Antibody Fv variants against an ACB domain-containing protein from leotiomyceta

The target was an ACB domain-containing protein from leotiomyceta: MPAPQSAQFKKAVEDSRKLKQKPSDTELLDMYALFKQGTQDPPIEQTNAPGMFELKEKAKRNAWQKVVDAGTSPQDAQTQYIKLVGSLKSKYGYDG

The starting Fv, with heavy (HC) and light (LC) chains each numbered sequentially: VH: QITLKESGPTLVKPTQTLTLTCTFSGFSLSEPYFMISWIRQPPGKALEWLASIVSSDDTAYNPSLKSRLTVTKDTSKNQVVLTMTNMDPVDTATYYCARVRLSTIDYWGQGTLVTVSS VL: DIQMTQSPSSLSTSVGDRVTITCRASQDIGDHLAWYQQKPGKAPKLLIYDADRLRSGVASRFSGSGSGTDFTFTISSLQPEDVATYFCQQNKKYPYTFGQGTKLEIK

Co-folded model of the target and the binder:
């Protein structure tokens, strides 16, 4: 069951697509993990594990699992996502 | 500080089995998200992926060569070994081992030229 | 298998010129494309990954663009040390496959 998304979170998602430069791999993984935890569409336990040679997908799932293991609620994940995107907009600029 | 180096014979005769060893340093294959790939390049031709091995000993092979290839590893020695059976002059190529991180090859060995001739 | 068709096969141009090399995939590969530089007698060197991301330590005159099936590699101002063969490679689906390469020379 998907988590409700705040207006601020939806705005941050839109802004993340308008960054003037692509974030680092670490920053992209952090955004991915917080987005997946914040939306729960679906929750991590309802997803299929990546194949053994899908190293990028494995890294993405591992980053998400760490957010889950930290006990991050969907609401807290959305709040952290908003903050992260704010910092990336400052670092890289954005077109909006 | 990440290095990979191929070692083994530089000349083999047709029908012989080629064995190449990749010795690497600066990372461990026991760490997640890495694999070692073997890639070859015939003189003047495109690169061709041969095989990959991950920390769990699972391997993937190029389907066109699968019956001839075996890859094994020794994590304690930071080594990966390629075996290729029934060598033919068309297999003459520079053979590379390479590190894959997050699905991208980010470090290559120097390569070793293997010539297959009578 | 996903075929990678690279063009041109060779290119001769002058220092300071803009260089454009294209790569077309036979299937949609998203952004799962890398560009490599290979100098004579040397191993390939990764320049661009995920279609448009510059590897740390690579000169900013190199760039990549595209997604899906059509990709472009650009050198904004050719330098003498850029003489090499350039390859694209898809990493979406096994077997991983490479373009035939573009040999870049200076007039």
């Amino acid at each position: 069951m998907p988590a409700p998304q705040s207006a601020q979170f939806k705005k941050a998602v839109e802004d993340s697509r308008k960054l003037k430069q692509k974030p680092s791999d670490t920053e992209l993984l952090d955004m991915y993990a917080l987005f997946k935890q914040g939306t729960q569409d679906p929750p991590i336990e309802q997803t299929n594990a990546p194949g053994m040679f899908e190293l990028k997908e494995k890294a993405k799932r591992n980053a998400w699992q760490k957010v889950v293991d930290a006990g991050t609620s969907p609401q807290d994940a959305q709040t952290q996502y908003i903050k992260l995107v704010g910092s990336l907009k400052s670092k890289y600029g954005y077109d909006g | 500080q990440i290095t990979l180096k191929e070692s083994g014979p530089t000349l083999v005769k047709p029908t012989q089995t080629l064995t190449l060893t990749c010795t690497f340093s600066g990372f461990s294959l026991s760490e997640p998200y890495f694999m070692i790939s073997w890639i070859r390049q015939p003189p003047g031709k495109a690169l061709e992926w041969l095989a990959s091995i991950v920390s769990s000993d699972d391997t993937a092979y190029n389907p066109s060569l699968k019956s001839r290839l075996t890859v094994t590893k020794d994590t304690s020695k930071n080594q990966v070994v390629l075996t290729m059976t029934n060598m033919d002059p068309v297999d003459t190529a520079t053979y590379y081992c390479a590190r894959v991180r997050l699905s991208t090859i980010d470090y290559w060995g120097q390569g070793t030229l293997v010539t297959v001739s009578s | 298998d996903i075929q990678m068709t690279q063009s041109p096969s060779s290119l001769s141009t002058s220092v300071g010129d803009r260089v454009t090399i294209t790569c077309r995939a036979s299937q949609d590969i998203g952004d799962h494309l890398a560009w490599y530089q290979q100098k004579p007698g040397k191993a390939p060197k990764l320049l661009i990954y995920d279609a448009d991301r510059l590897r740390s330590g690579v000169a900013s005159r190199f760039s990549g663009s595209g997604s899906g099936t059509d990709f472009t590699f650009t050198i904004s101002s050719l330098q003498p040390e850029d003489v090499a063969t350039y390859f694209c490679q898809q990493n979406k689906k096994y077997p991983y496959t490479f373009g035939q390469g573009t040999k870049l020379e200076i007039k």

All structures and effects on binding reported here were computed, and none was measured in an experiment.

With LC Arg53 to Asn in CDR-L2, the antibody was predicted to bind the target worse. Neither version could be placed reliably on the target, so no contact accounted for the difference. The starting design remained the parent sequence.

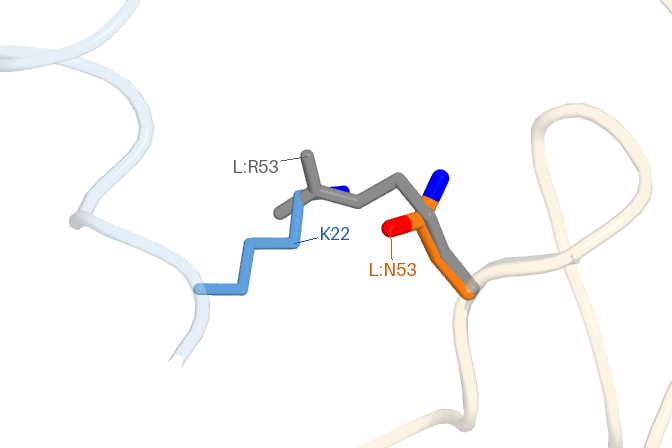
LC Arg53 to Asn near target Lys22, with the parent overlaid on the variant's pose, the old side chain in gray, the new one in orange and target residues in blue. Dashes in these pictures mark polar contacts in a single prediction; the text follows the consensus of the predictions, so the two can differ.

According to the structural model, LC His32 to Tyr in CDR-L1 increased binding. The parent had lacked a well-defined binding mode, but Tyr32 lay against target Lys56 and Glu57 and hydrogen bonded to Glu57 and Lys60. Its larger ring and terminal hydroxyl probably suited these long helical side chains, which offer both nonpolar stems and charged tips. This variant became the parent sequence.

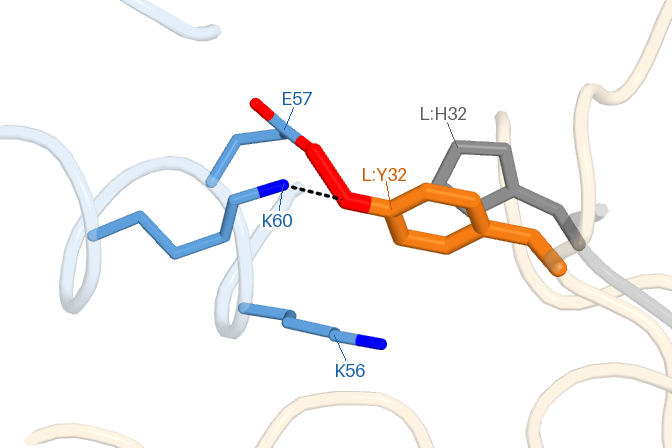
LC His32 to Tyr with target Lys56, Glu57 and Lys60, the parent overlaid on the variant's pose.

For HC Leu102 to Asp in CDR-H3, the predicted interaction suffered badly. Leucine had rested against target Asp25 and Lys56, whereas the variant had no dependable placement. Losing a nonpolar contact and putting a negative charge beside target Asp25 were plausible causes. Leu102 was kept.

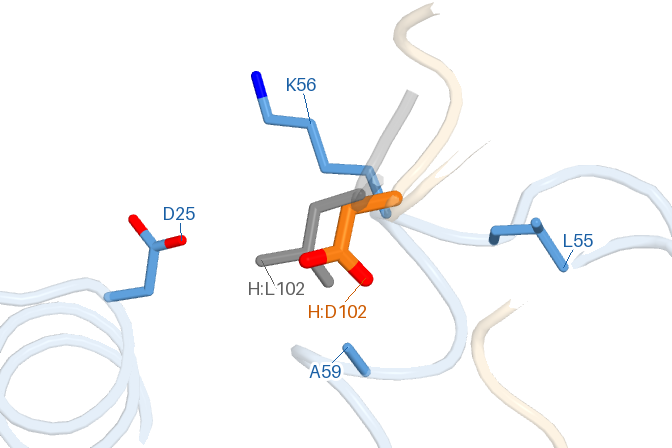
HC Leu102 to Asp with target Asp25, Leu55, Lys56 and Ala59.

Under the LC Tyr94 to Leu replacement in CDR-L3, the modelled interaction was strongly favoured. Both residues contacted Phe53 in a target loop, and the contact changes lay elsewhere. LC Asp31 gained a salt bridge to target Lys56, and LC Arg53 gained contact with target Lys22 and a hydrogen bond to the Pro23 backbone. LC Tyr32 lost its hydrogen bond to target Lys60, while packing was lost between HC Arg101 and target Asp25 and between LC Tyr49 and target Lys22. The smaller, wholly nonpolar leucine may have fitted target Phe53 better and let the interface settle. The variant became the parent sequence.

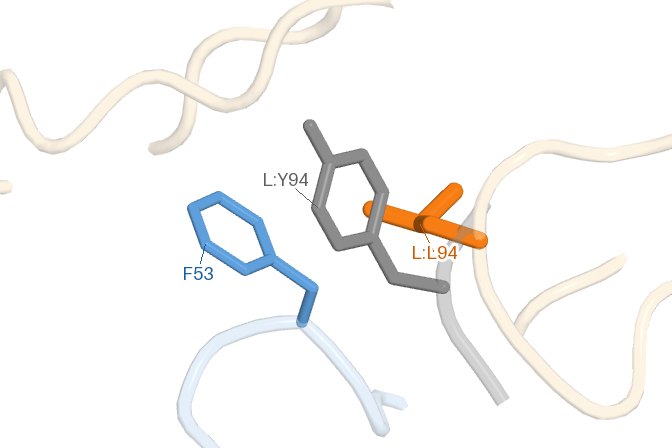
LC Tyr94 to Leu with target Phe53.

When HC Tyr33 to His was made in CDR-H1, the antibody was expected to bind worse. Tyrosine had covered Lys58 and Ala59 on a target helix and hydrogen bonded to Asn62. Histidine only grazed target Leu55, apparently too short to span that helical face. The replacement was dropped.

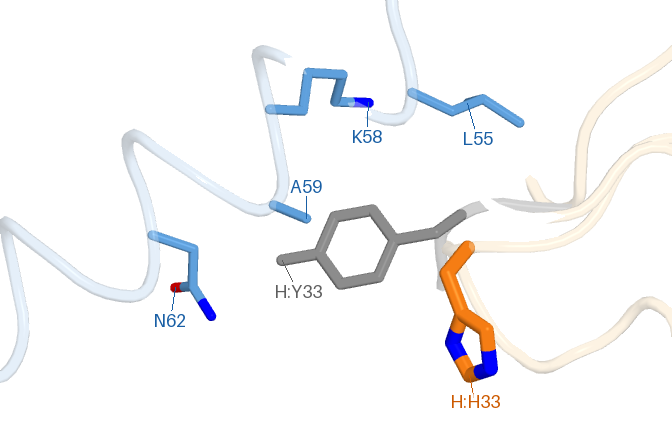
HC Tyr33 to His with target Leu55, Lys58, Ala59 and Asn62.

In the model, HC Ala60 to Tyr in CDR-H2 decreased binding. Alanine had sat against target Phe53, but tyrosine met Leu55 instead and the antibody shifted. HC Tyr33 and Leu102 picked up target Leu29, and HC Arg101 packed against target Asp25. In exchange, HC Tyr33 lost target Lys58 and its hydrogen bond to Asn62, and HC Val54 lost target Phe53. The space beside Phe53 seemed to have room for a methyl group but not a ring, and Ala60 stayed.

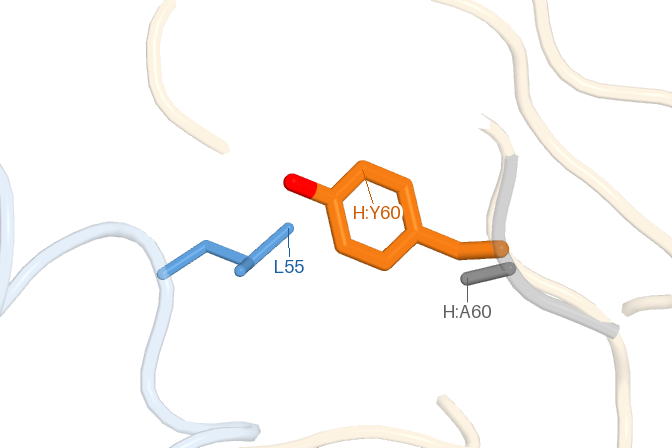
HC Ala60 to Tyr with target Leu55, the parent overlaid on the variant's pose.

The computed interaction between the target and the HC Leu102 to Val variant suffered greatly. Leucine had contacted target Asp25 in this parent, while valine contacted Lys56. Both CDR-H3 neighbours lost polar contacts: HC Arg101 its salt bridge to target Asp25, and HC Ser103 its hydrogen bonds to the target backbone at Leu55 and Lys56. LC Tyr49 gained a hydrogen bond to target Asp25, but the like charge of LC Asp50 also came close to that residue. Together with the aspartate variant, this suggested that the position needed leucine's reach and shape as well as its nonpolar character. The parent sequence was unchanged.

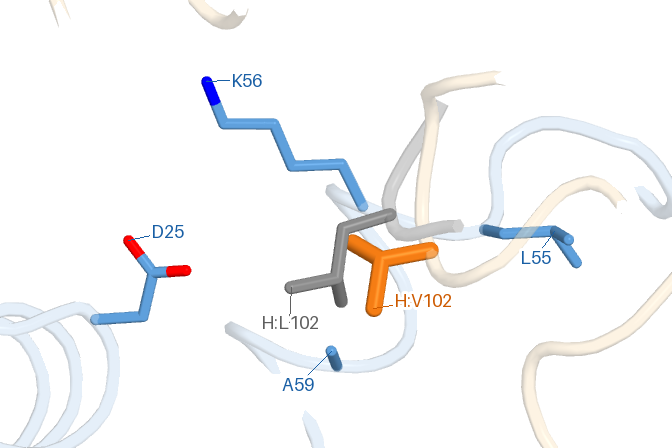
HC Leu102 to Val with target Asp25, Leu55, Lys56 and Ala59.

Under LC Asp50 to Thr in CDR-L2, the predicted interaction was essentially unaffected. Aspartate had formed a salt bridge with target Lys56, which threonine hardly reached, and the bridge from LC Asp31 to the same lysine also disappeared. These charge pairs evidently added little, perhaps because their attraction was offset by the cost of shedding water. Asp50 was retained.

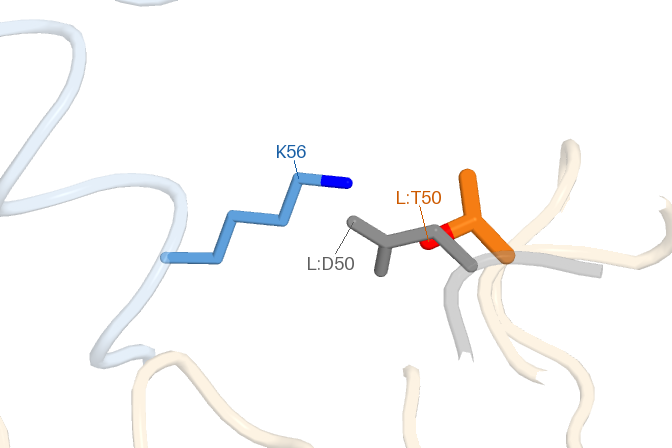
LC Asp50 to Thr with target Lys56.

With HC Asp58 to Phe in CDR-H2, the antibody was predicted to bind far worse. Aspartate had lain against target Met52, whereas phenylalanine contacted Leu55 in a displaced pose. HC Tyr33 and Leu102 gained target Leu29, and HC Arg101 gained packing against target Asp25. As with HC Ala60 to Tyr, HC Tyr33 lost target Lys58 and Asn62, and HC Val54 lost target Phe53. The ring was probably too bulky to sit beside this target loop, hydrophobic though the loop's Met52 and Phe53 were. The variant was set aside.

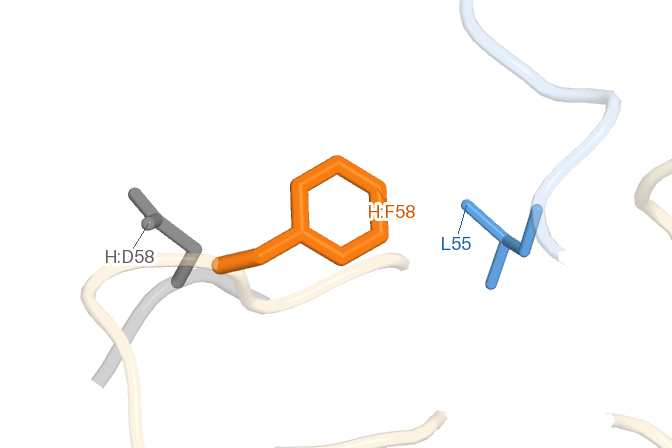
HC Asp58 to Phe with target Leu55, the parent overlaid on the variant's pose.

According to the model, HC Asp58 to Asn left binding about the same. Asparagine kept the contact with target Met52. Since it has nearly the shape of aspartate without the charge, size appeared to matter more than charge here. The parent sequence kept Asp58.

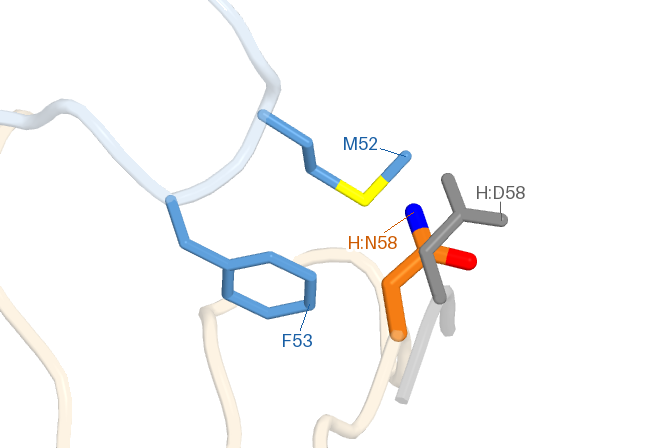
HC Asp58 to Asn with target Met52 and Phe53.

For LC Arg53 to Ile, the computed interaction was largely unaffected. Arginine had touched target Lys22 and Leu28, hydrogen bonded to the Pro23 backbone and formed a salt bridge with Asp25. Isoleucine kept only the Lys22 contact, and LC Asp31 lost its bridge to target Lys56. LC Tyr49, in the framework, gained packing and a hydrogen bond with target Lys22, which may have compensated. Isoleucine also preserved nonpolar bulk that asparagine had lacked, although that earlier variant had a different parent. Arg53 stayed.

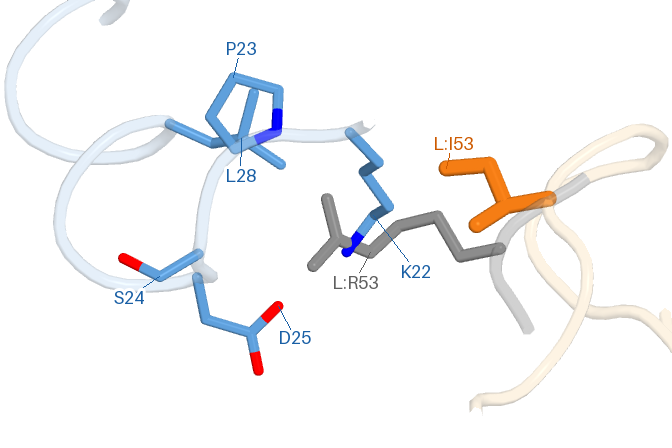
LC Arg53 to Ile with target Lys22, Pro23, Ser24, Asp25 and Leu28.

Under HC Phe34 to Val in CDR-H1, interaction with the target was predicted to be favoured. Both side chains made only glancing contact with target Leu55, and the salt bridge from LC Asp31 to target Lys56 was lost, so the contacts did not explain the gain. An indirect effect on the seating of neighbouring HC Tyr33 and Met35 was possible. This variant became the parent sequence.

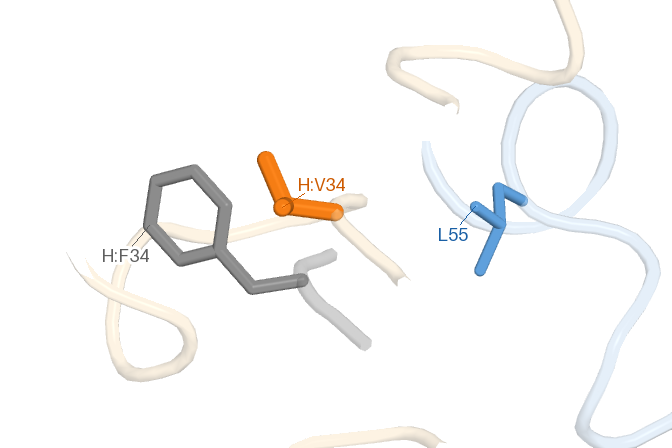
HC Phe34 to Val with target Leu55.

When HC Met35 to Tyr was made in CDR-H1, the antibody was expected to bind much worse. Methionine had pressed against target Leu55, and tyrosine reached both Leu55 and Phe53. HC Ser52 gained target Phe53, HC Val54 gained target Met52, and LC Asp31 regained its bridge to target Lys56. These added contacts did not account for the loss, though a rigid ring with a polar tip may have fitted poorly where flexible methionine had sat. Met35 was kept.

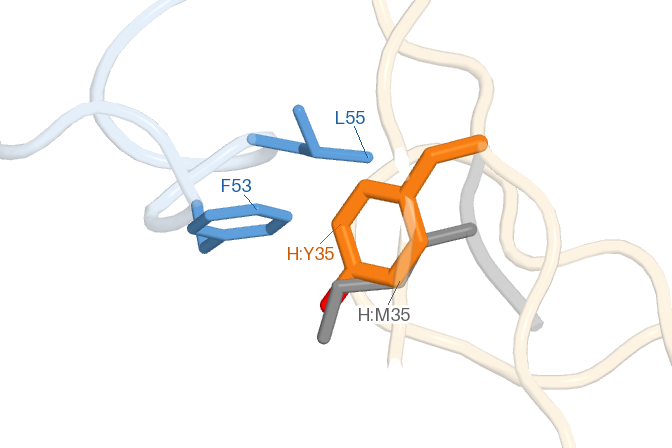
HC Met35 to Tyr with target Phe53 and Leu55.

In the structural model, HC Asp58 to Phe, now made in the parent carrying HC Val34, sharply decreased binding. The residue again traded target Met52 for Leu55 as the antibody moved. HC Tyr33 and Leu102 gained target Leu29, and LC Tyr32 hydrogen bonded to target Lys60, but HC Tyr33 lost target Lys58 and Asn62, and HC Val54 lost target Phe53. The repeat supported a size limit at this position, and the replacement was dropped.

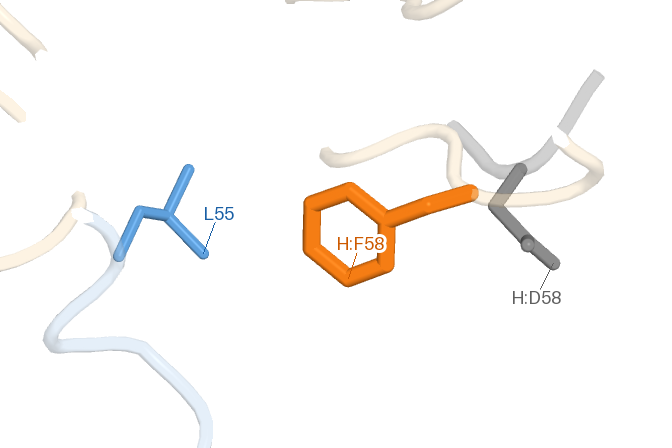
HC Asp58 to Phe with target Leu55, the Val34 parent overlaid on the variant's pose.

The modelled interaction between the target and the HC Arg101 to His variant was about unchanged. Arginine had formed a salt bridge with target Asp25, while histidine made no persistent target contact. This charge pair too appeared dispensable. Arg101 remained in the parent sequence.

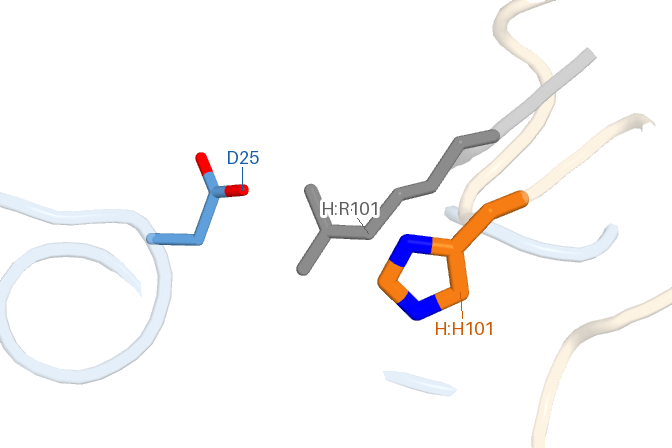
HC Arg101 to His with target Asp25.

Under HC Ser103 to Thr in CDR-H3, the predicted interaction was disfavoured. Serine had hydrogen bonded to the target backbone at Leu55 and Lys56, whereas threonine only leaned against Lys56. Its extra methyl group probably kept the hydroxyl from adopting the required orientation. Ser103 was retained.

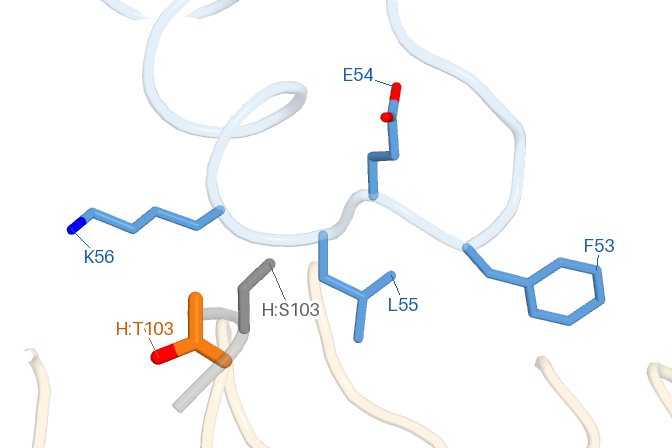
HC Ser103 to Thr with target Phe53, Glu54, Leu55 and Lys56.

With HC Ser103 to Asn, the antibody was predicted to bind about equally well. Asparagine preserved both backbone hydrogen bonds and added packing against target Lys56, while LC Tyr32 lost its packing against target Glu57. Set beside the threonine variant, this suggested that the hydrogen bonds mattered more than small size. The replacement was not carried forward.

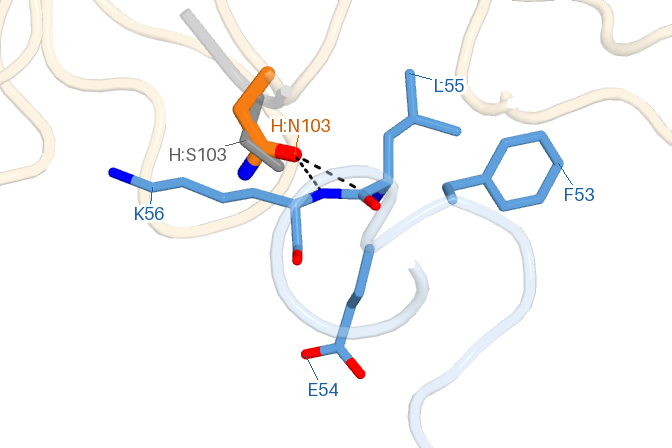
HC Ser103 to Asn with target Phe53, Glu54, Leu55 and Lys56.

The best design of the series combined LC His32 to Tyr, LC Tyr94 to Leu and HC Phe34 to Val. It was predicted to bind far better than the starting Fv, and its interface was modelled with confidence.

Final sequence: VH: QITLKESGPTLVKPTQTLTLTCTFSGFSLSEPYVMISWIRQPPGKALEWLASIVSSDDTAYNPSLKSRLTVTKDTSKNQVVLTMTNMDPVDTATYYCARVRLSTIDYWGQGTLVTVSS VL: DIQMTQSPSSLSTSVGDRVTITCRASQDIGDYLAWYQQKPGKAPKLLIYDADRLRSGVASRFSGSGSGTDFTFTISSLQPEDVATYFCQQNKKLPYTFGQGTKLEIK

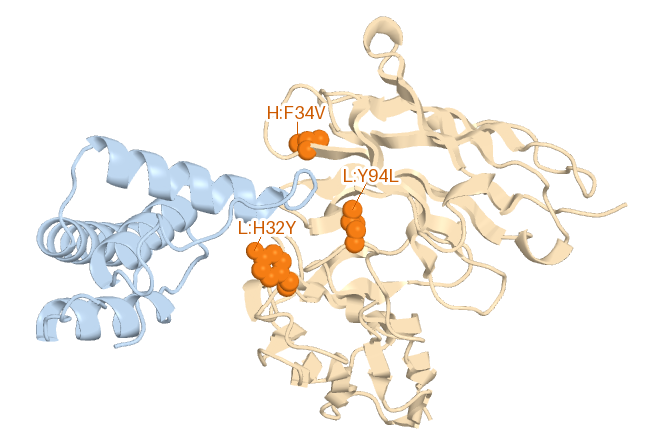
The whole final complex, with the target in pale blue, the antibody in pale orange and side chains that differ from the start as orange spheres.

Overall, the predictions favoured modestly sized side chains around target Met52, Phe53 and Leu55: LC Leu94, HC Val54 and HC Ala60 against Phe53, flexible HC Met35 against Leu55, and Asp or Asn at HC 58 beside Met52. Along the target helix from Lys56 to Asn62, they favoured tyrosines at LC 32 and HC 33, each able to pack and hydrogen bond, over histidines. In CDR-H3, they favoured leucine at HC 102 against target Asp25 and Lys56, and Ser or Asn at HC 103 to hydrogen bond to the target backbone. Valine was preferred to phenylalanine at HC 34 for no clear structural reason, and the salt bridges from LC Asp50, LC Arg53 and HC Arg101 could each be given up at little predicted cost. The models argued against aromatic rings at HC 35, 58 and 60 and LC 94, Asp or Val at HC 102, Thr at HC 103 and, in the starting design, Asn at LC 53.